# Fitting a helical minibinder to a PIN domain

How does a small protein cover an oily patch while also satisfying the charges and exposed backbone around it? This site on a bacterial PIN domain-containing protein poses that problem. Its helices mix aromatic and aliphatic side chains with charged ones, and its loops offer polar groups that need partners once water is displaced.

Target sequence: MRKVLIIDTSLLCVWLKVYGMEVCGSDNNRWNFERVERKIQEEMAKSTTLVLPLATVVETGNHIAQARAKQYETAEAFARIITYAAQETSPWAAFSEQIILWEAQALKELADQFPNLAKQKTSMGDASIVILGQHYYHKAYHVEFLTADEQLKAQEPPPPATPLRRSDRRVNKP

Starting binder, a two-helix design: MKKKSLKEIEKEYYKEEKKNKKEYKKQKKRYDETGDENDPAYKYFQALHETLMKYQMILIHGR

This is the structural model for those sequences.
């Protein structure tokens, strides 16, 4: 099954070592550079495509510019990632694959979904990541969000169809 | 033994990326159609992802 890993802002900031944002997540699910690097290497071994969401580009750029130090060096590193996605350089998905999500019909769908998502305290950036995940799901990808945000993680599309033991009518007790 | 500079690594990276450009397009079409991890297209992308990400991690982090 083809797989995409969609990278949110906080995890990209960890991977880029954005000053003051080198760690994210709760005490029970903490991400540091080493864990992000290992996760990416594991996914490369599975032929997983990396996806750089537009929201992640904008938000990471803001964090880099607002950091107390290392703005230029971190921006140079980030510019490399943007360039790889812009040119469809493996393992990055072509950034242009997202353009349809910002055209009229898809933008209306985002607008239609956002009131309910906002009521659940989902940001616009996260809402756009959810819709991006739905886009790849409808193209028959296995979708994973690389995020420390449990609410965003819970909105991952279902894994690829596999005969699971739950389909055997087994009863789960709460 | 002298280690390669970041400039030399970047030059190697662009040569490798450029060399794979036509084959990438061909294999991506097959990869998009297969779910079989043993298909040659899947193995091609596994090797390419690992090779190019190794360069990219060095260039991004200055290692």
């Amino acid at each position: 099954m083809r797989k995409v890993l969609i990278i949110d802002t906080s995890l990209l900031c960890v991977w880029l070592k954005v000053y003051g944002m080198e760690v994210c997540g709760s005490d029970n699910n903490r991400w540091n550079f080493e864990r992000v690097e290992r996760k990416i290497q594991e996914e490369m071994a599975k032929s997983t495509t990396l996806v750089l969401p537009l929201a992640t580009v904008v938000e990471t750029g803001n964090h880099i510019a607002q950091a107390r130090a290392k703005q230029y060096e971190t921006a140079e590193a980030f510019a490399r990632i943007i360039t790889y996605a812009a040119q469809e350089t493996s393992p990055w998905a072509a950034f242009s694959e997202q353009i349809i999500l910002w055209e009229a019909q898809a933008l209306k769908e985002l607008a239609d979904q956002f009131p309910n998502l906002a009521k659940q305290k989902t940001s616009m950036g996260d809402a756009s990541i959810v819709i991006l995940g739905q886009h790849y799901y409808h193209k028959a990808y296995h979708v994973e969000f690389l995020t420390a945000d449990e609410q965003l993680k819970a909105q991952e599309p279902p894994p690829p169809a596999t005969p699971l033991r739950r389909s055997d009518r087994r009863v789960n007790k709460p | 033994m002298k280690k390669k500079s970041l400039k030399e690594i970047e030059k190697e990276y662009y040569k490798e990326e450029k060399k794979n450009k036509k084959e990438y397009k061909k294999q991506k079409k097959r990869y998009d159609e297969t779910g079989d991890e043993n298909d040659p297209a899947y193995k091609y992308f596994q090797a390419l992802h690992e090779t190019l990400m190794k360069y990219q991690m060095i260039l991004i982090h200055g290692r």

Every effect on binding described here comes from calculation rather than experiment, as does every structure. Each step edits the parent sequence, meaning the best design so far. Target residues are always labelled as such; all others belong to the binder.

## Step 1. Q46H and E50Q

Q: Do Q46H and E50Q reduce how well the binder holds onto the target?

A: Yes, the predicted hold is reduced, so neither edit is kept. In helix 2, H46 retains glutamine's contacts with target A45. Q50, now uncharged, still touches target M44 but leaves A45. Elsewhere, D32 loses its salt bridge to target R2 and G35 its backbone hydrogen bond to target M1, which may contribute.

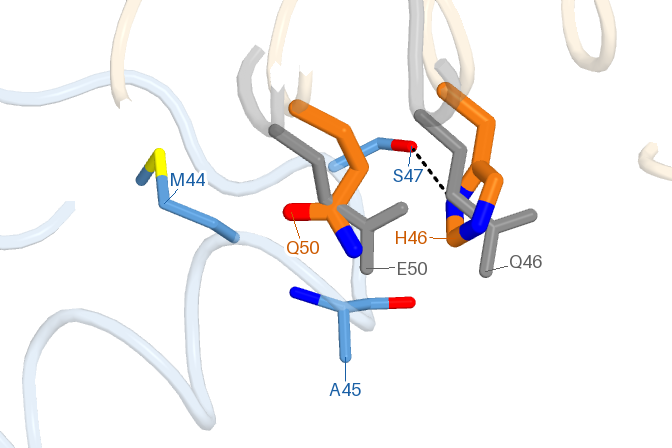
Q46H and E50Q, with old side chains gray, new ones orange, and target M44, A45 and S47 blue. Only one of the repeated predictions is pictured each time, with dashes for its possible hydrogen bonds; some don't hold up in repeat predictions, and the text doesn't count them.

## Step 2. Y13F and K25L

Q: Relative to the parent sequence, would Y13F and K25L be expected to raise or lower binding?

A: Raise it, most likely, and both helix 1 edits carry forward. F13, lacking the hydroxyl, stays against target Y84 and adds T89. L25 rests on target E88, whereas lysine had no steady partner. Y24 leaves that glutamate, but K21 gains hydrogen bonds to the backbone of target Q87 and E88. Together, the less polar side chains may seat the helix better against this loop.

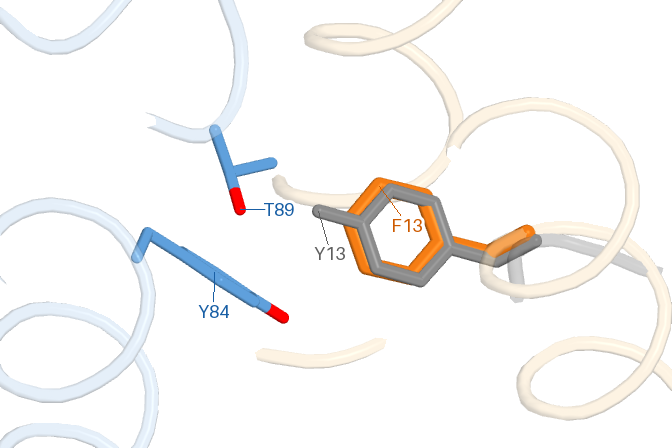
Y13F beside target Y84 and T89.

## Step 3. E37S and M53W

Q: How would you characterise the impact of E37S and M53W on the bound state?

A: The modelled bound state is destabilised, and the parent sequence stays. In the binder's loop, S37 gives up glutamate's contacts with target M1. In helix 2, W53 keeps methionine's partners, target W15, I40, M44 and P91, and adds L50 and W92. However, M57 loses target I40 and Q41, suggesting that the bulky ring displaces its neighbour.

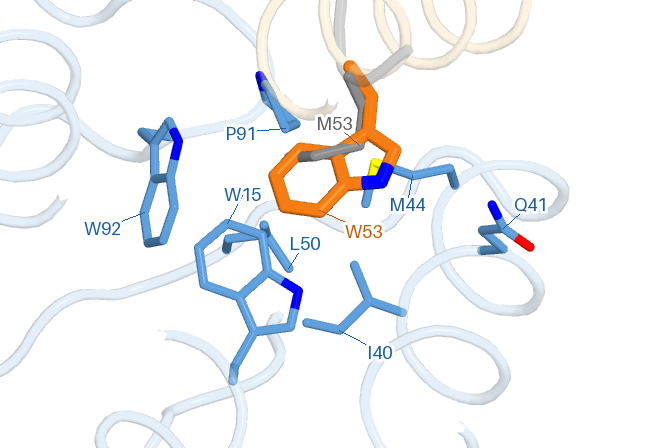
M53W among target W15, I40, M44, L50, P91 and W92.

## Step 4. F13V and E17D

Q: Would the F13V, E17D variant be a stronger or a weaker candidate for binding?

A: Far weaker, by prediction, so it is dropped. Valine scarcely reaches target Y84 and T89, where phenylalanine lay, while D17 keeps glutamate's contact with target T89. Lost ring packing is a plausible cause, and both new residues are also poorer helix formers.

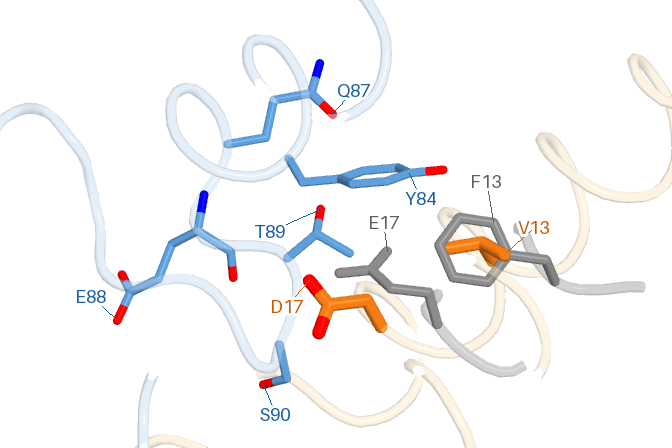
F13V and E17D near target Y84 and T89.

## Step 5. M53R and L59K

Q: Can the M53R, L59K variant out-bind the parent sequence?

A: No, it is predicted to fall far short, with no reliable bound arrangement. In the parent sequence, M53 sits among nonpolar side chains and L59 leans on target R80. Burying one positive charge and placing another beside arginine could both be costly.

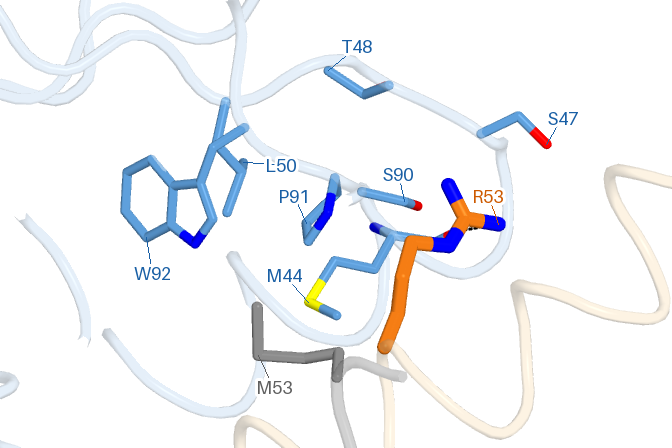
M53R with target M44, L50, P91 and W92.

## Step 6. K21R, Y42F and L48F

Q: May I ask whether K21R, Y42F and L48F reduce the binder's hold?

A: No, the computed hold is about the same, and the parent sequence stays. R21 keeps lysine's backbone hydrogen bonds, and F48 meets target S90 as leucine did. Without its hydroxyl, F42 in helix 2 loses the bond to target K46's backbone but still touches S47, so that bond looks dispensable.

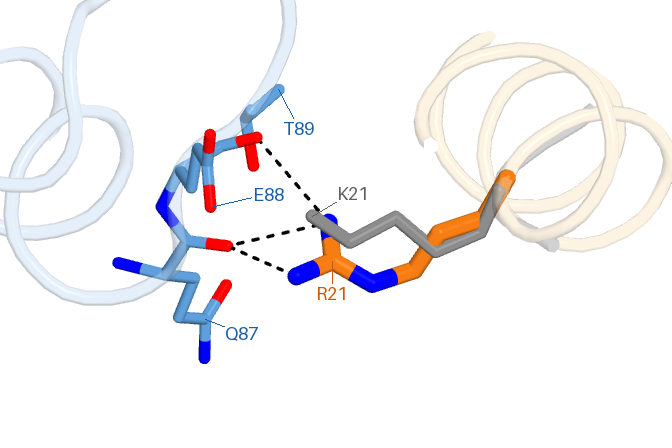
K21R beside target Q87, E88 and T89.

## Step 7. E37D, L48F and E50M

Q: Would E37D, L48F and E50M be expected to raise or lower binding?

A: Neither; predicted binding is essentially unchanged, and none is kept. The shorter D37 still bonds to the backbone of target M1, F48 stays on target S90, and M50 covers target M44 and A45 as glutamate did. That packing apparently needs no charge at position 50.

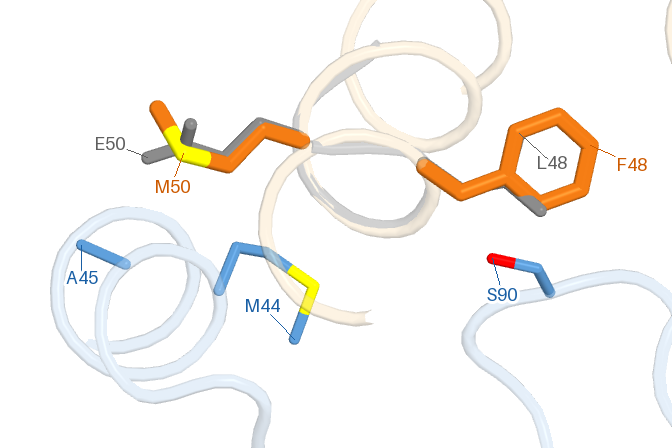
E50M and L48F with target M44, A45 and S90.

## Step 8. L25H and L59D

Q: What is the impact of L25H and L59D on the bound state?

A: It is greatly destabilised in the model. Replacing leucine with D59 adds a salt bridge to target R80 and a hydrogen bond to target Y84. But H25 loses leucine's contact with target E88, K21 loses its backbone bonds, and K28 its salt bridge to that glutamate. The new polar contacts may not repay these losses and the cost of dehydrating aspartate.

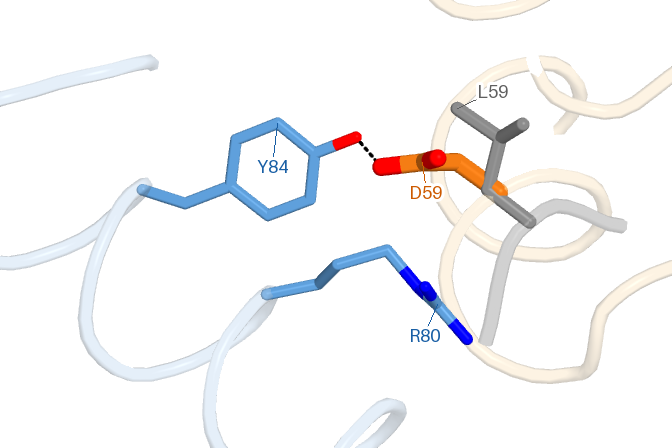
L59D beside target R80 and Y84.

## Step 9. M53L, Q56A and M57G

Q: Would M53L, Q56A and M57G make a stronger or a weaker candidate?

A: A much weaker one, the prediction suggests, and its placement is uncertain. In the parent sequence, Q56 hydrogen-bonds to target W92 and the S90 backbone, while M57 covers target W15, E37, I40 and Q41. Trimming both while reshaping M53 probably hollows out the interface, and glycine may loosen helix 2.

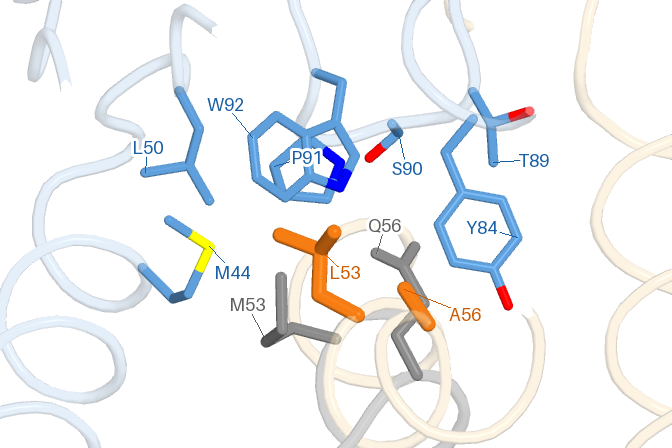
M53L and Q56A, laid onto the earlier design's pose, near target M44, Y84, S90 and W92.

## Step 10. Y24I, E50G and L52T

Q: Can the Y24I, E50G, L52T variant out-bind the parent sequence?

A: No, its computed binding falls far short. I24 only grazes target S90, where tyrosine rested, and G50 abandons target M44 and A45. T52 retains leucine's contact with target S90. Thinner packing and a less stable helix 2 could both contribute.

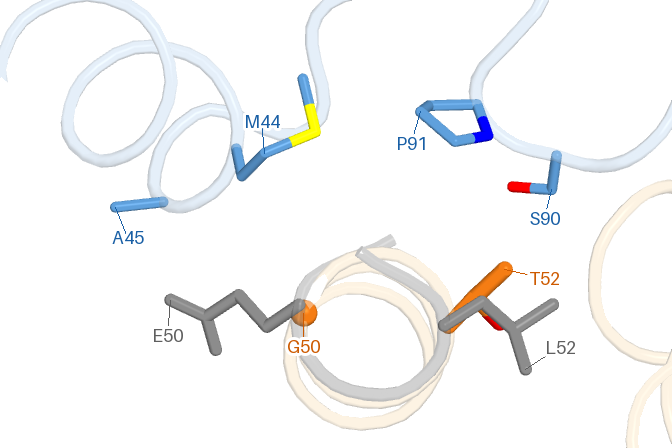
L52T and E50G near target M44, A45, S90 and P91.

## Step 11. K28R, M53S and M57Q

Q: Do K28R, M53S and M57Q loosen the binder's hold?

A: Yes, the predicted hold is sharply reduced, and no trustworthy complex emerges. Arginine preserves the charge that paired K28, in helix 1, with target E88 and E97. The likelier trouble is swapping two methionines for polar side chains over target W15 and I40, though the edits are not separated.

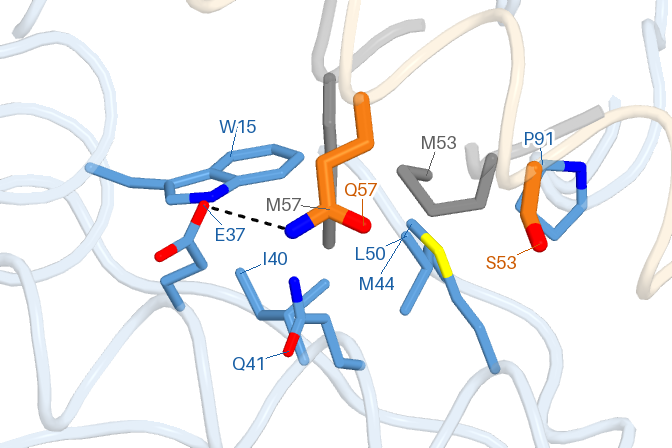
M57Q and M53S with target W15, E37, I40 and M44.

## Step 12. E17L and H61W

Q: Should we expect E17L and H61W to raise or lower binding?

A: Lower it greatly, by prediction, with the bound geometry left in doubt. In the parent sequence, E17 touches target T89, while H61, late in helix 2, lies against target W15 and F33 and bonds to the W15 backbone. Tryptophan may be too large to reproduce that fit.

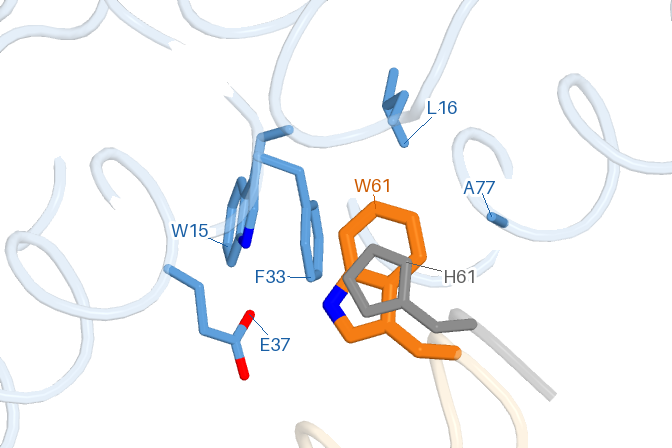
H61W near target W15, L16 and F33.

## Step 13. E10D and I60Y

Q: How do E10D and I60Y affect the bound state?

A: The computed bound state is severely destabilised, and the new contacts cannot be trusted. E10 in helix 1 had formed a salt bridge with target R80, and I60 in helix 2 had met target I81. Aspartate may be too short for the first role, and tyrosine too bulky for the second.

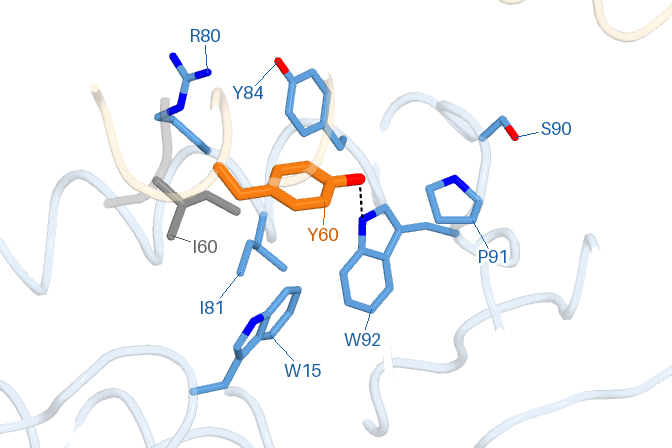
I60Y among target W15, R80, I81 and Y84.

## Step 14. K21R, E37D and F45V

Q: Would the K21R, E37D, F45V variant be a stronger or a weaker candidate?

A: Far stronger, by prediction, and it becomes the parent sequence. In helix 2, V45 settles against target S47, which phenylalanine only brushed, and H49 gains a backbone hydrogen bond to target S90. R21 and D37 keep their predecessors' hydrogen bonds, while K28 loses its salt bridges. Since K21R and E37D each appeared in a tie, the smaller valine may be allowing a closer fit, but no variant isolates it.

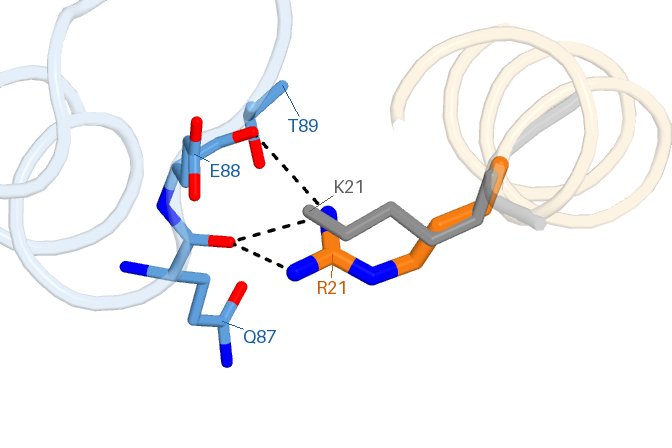
K21R alongside target Q87, E88 and T89.

## Step 15. R21Y, M53V and L59W

Q: Can the R21Y, M53V, L59W variant out-bind the parent sequence?

A: No, it is expected to fall far short, and it finds no convincing position on the target. Tyrosine may forfeit R21's backbone bonds, and valine lacks methionine's reach toward target W15, I40, M44 and P91. Tryptophan adds bulk where L59 only skimmed target R80 and Y84. Any of these could matter.

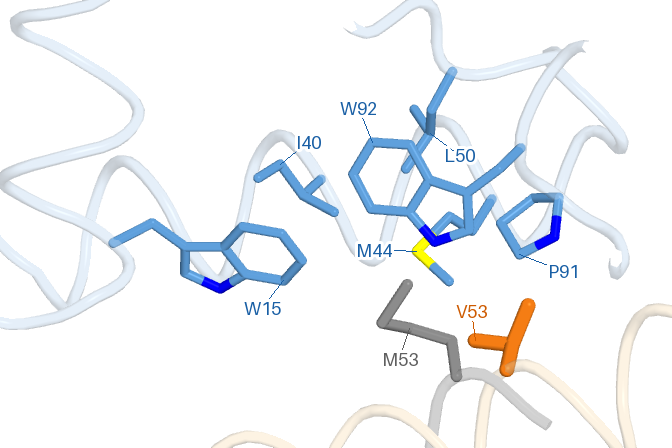
M53V among target W15, I40, M44 and P91.

## Step 16. F13W and L52P

Q: Do F13W and L52P reduce how well the binder holds on?

A: Yes, the modelled hold is greatly reduced. Both positions keep their partners, target Y84 and T89 for W13 and target S90 for P52. Yet H49 loses its hydrogen bonds to that serine, and L48 trades packing there for a backbone bond. Proline lacks an amide hydrogen and probably distorts this turn of helix 2.

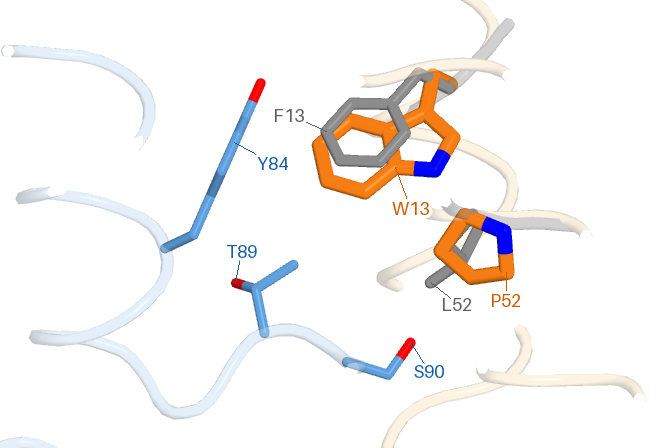
F13W and L52P beside target Y84, T89 and S90.

## Step 17. E17G and L25R

Q: Relative to the parent sequence, would E17G and L25R raise or lower binding?

A: Neither; expected binding is about level, so the parent sequence stays. G17 loses glutamate's contact with target T89, while R25 replaces leucine's packing against target E88 with a salt bridge. The changes may offset each other, or both may matter little.

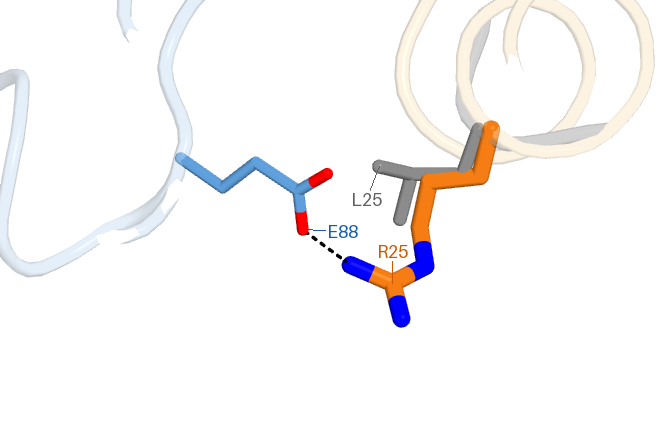
L25R beside target E88.

## Step 18. R21K and M57L

Q: How would you describe the effect of R21K and M57L on the bound state?

A: The predicted bound state is essentially unaltered, and neither edit is kept. K21 bonds to the same backbone as arginine. L57 retains target W15 and E37 but loses I40 and Q41, suggesting that a shorter hydrophobic side chain can suffice.

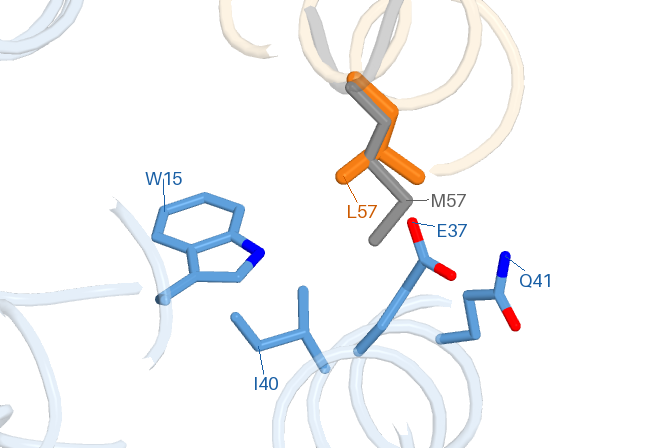
M57L with target W15, E37, I40 and Q41.

## Step 19. R21K and L48M

Q: Would the R21K, L48M variant be a stronger or a weaker candidate?

A: Neither; it seems equivalent in the model and is not adopted. Lysine again preserves the bonds to target Q87 and E88. M48 exchanges leucine's packing against target S90 for a backbone hydrogen bond, with little apparent consequence.

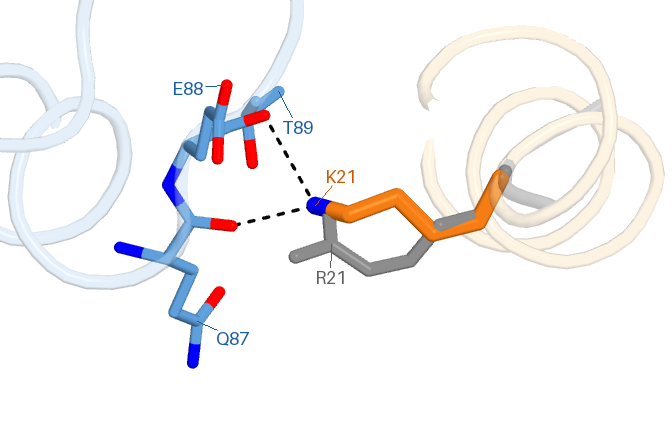
R21K near target Q87, E88 and T89.

## What this target wants

The best design comes from step 14. It carries Y13F, K21R, K25L, E37D and F45V, has a confidently modelled interface, and is predicted to bind far better than the start.

Final sequence: MKKKSLKEIEKEFYKEEKKNRKEYLKQKKRYDETGDDNDPAYKYVQALHETLMKYQMILIHGR

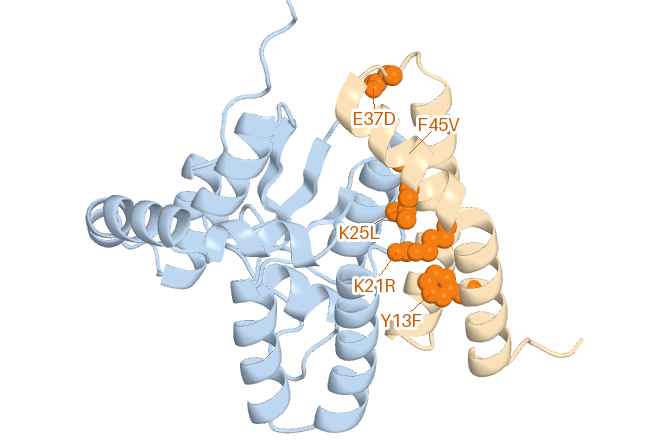
The whole final complex, with the target pale blue, the binder pale orange, and side chains that differ from the start as orange spheres.

Because edits always come in groups, preferences at single positions are inferences. On helix 2, the predictions favor a hydrophobic core: methionine at 53 against target W15, I40, M44 and P91, methionine or leucine at 57, and isoleucine at 60. Around it, H49, Q56 and H61 combine packing with hydrogen bonds to the target's backbone. Compact valine appears to suit 45, while 48 accepts leucine, phenylalanine or methionine.

On helix 1, they favor phenylalanine at 13 against target Y84, lysine or arginine at 21 for backbone bonding, and leucine or arginine at 25 beside target E88. E10 remains paired with target R80.

The predictions disfavor variants that replace M53, make 57 tiny or polar, shrink 13, put a charge at 59, crowd 60 or 61 with large rings, or introduce glycine or proline into helix 2. Added contacts appear to help only when the surrounding fit survives.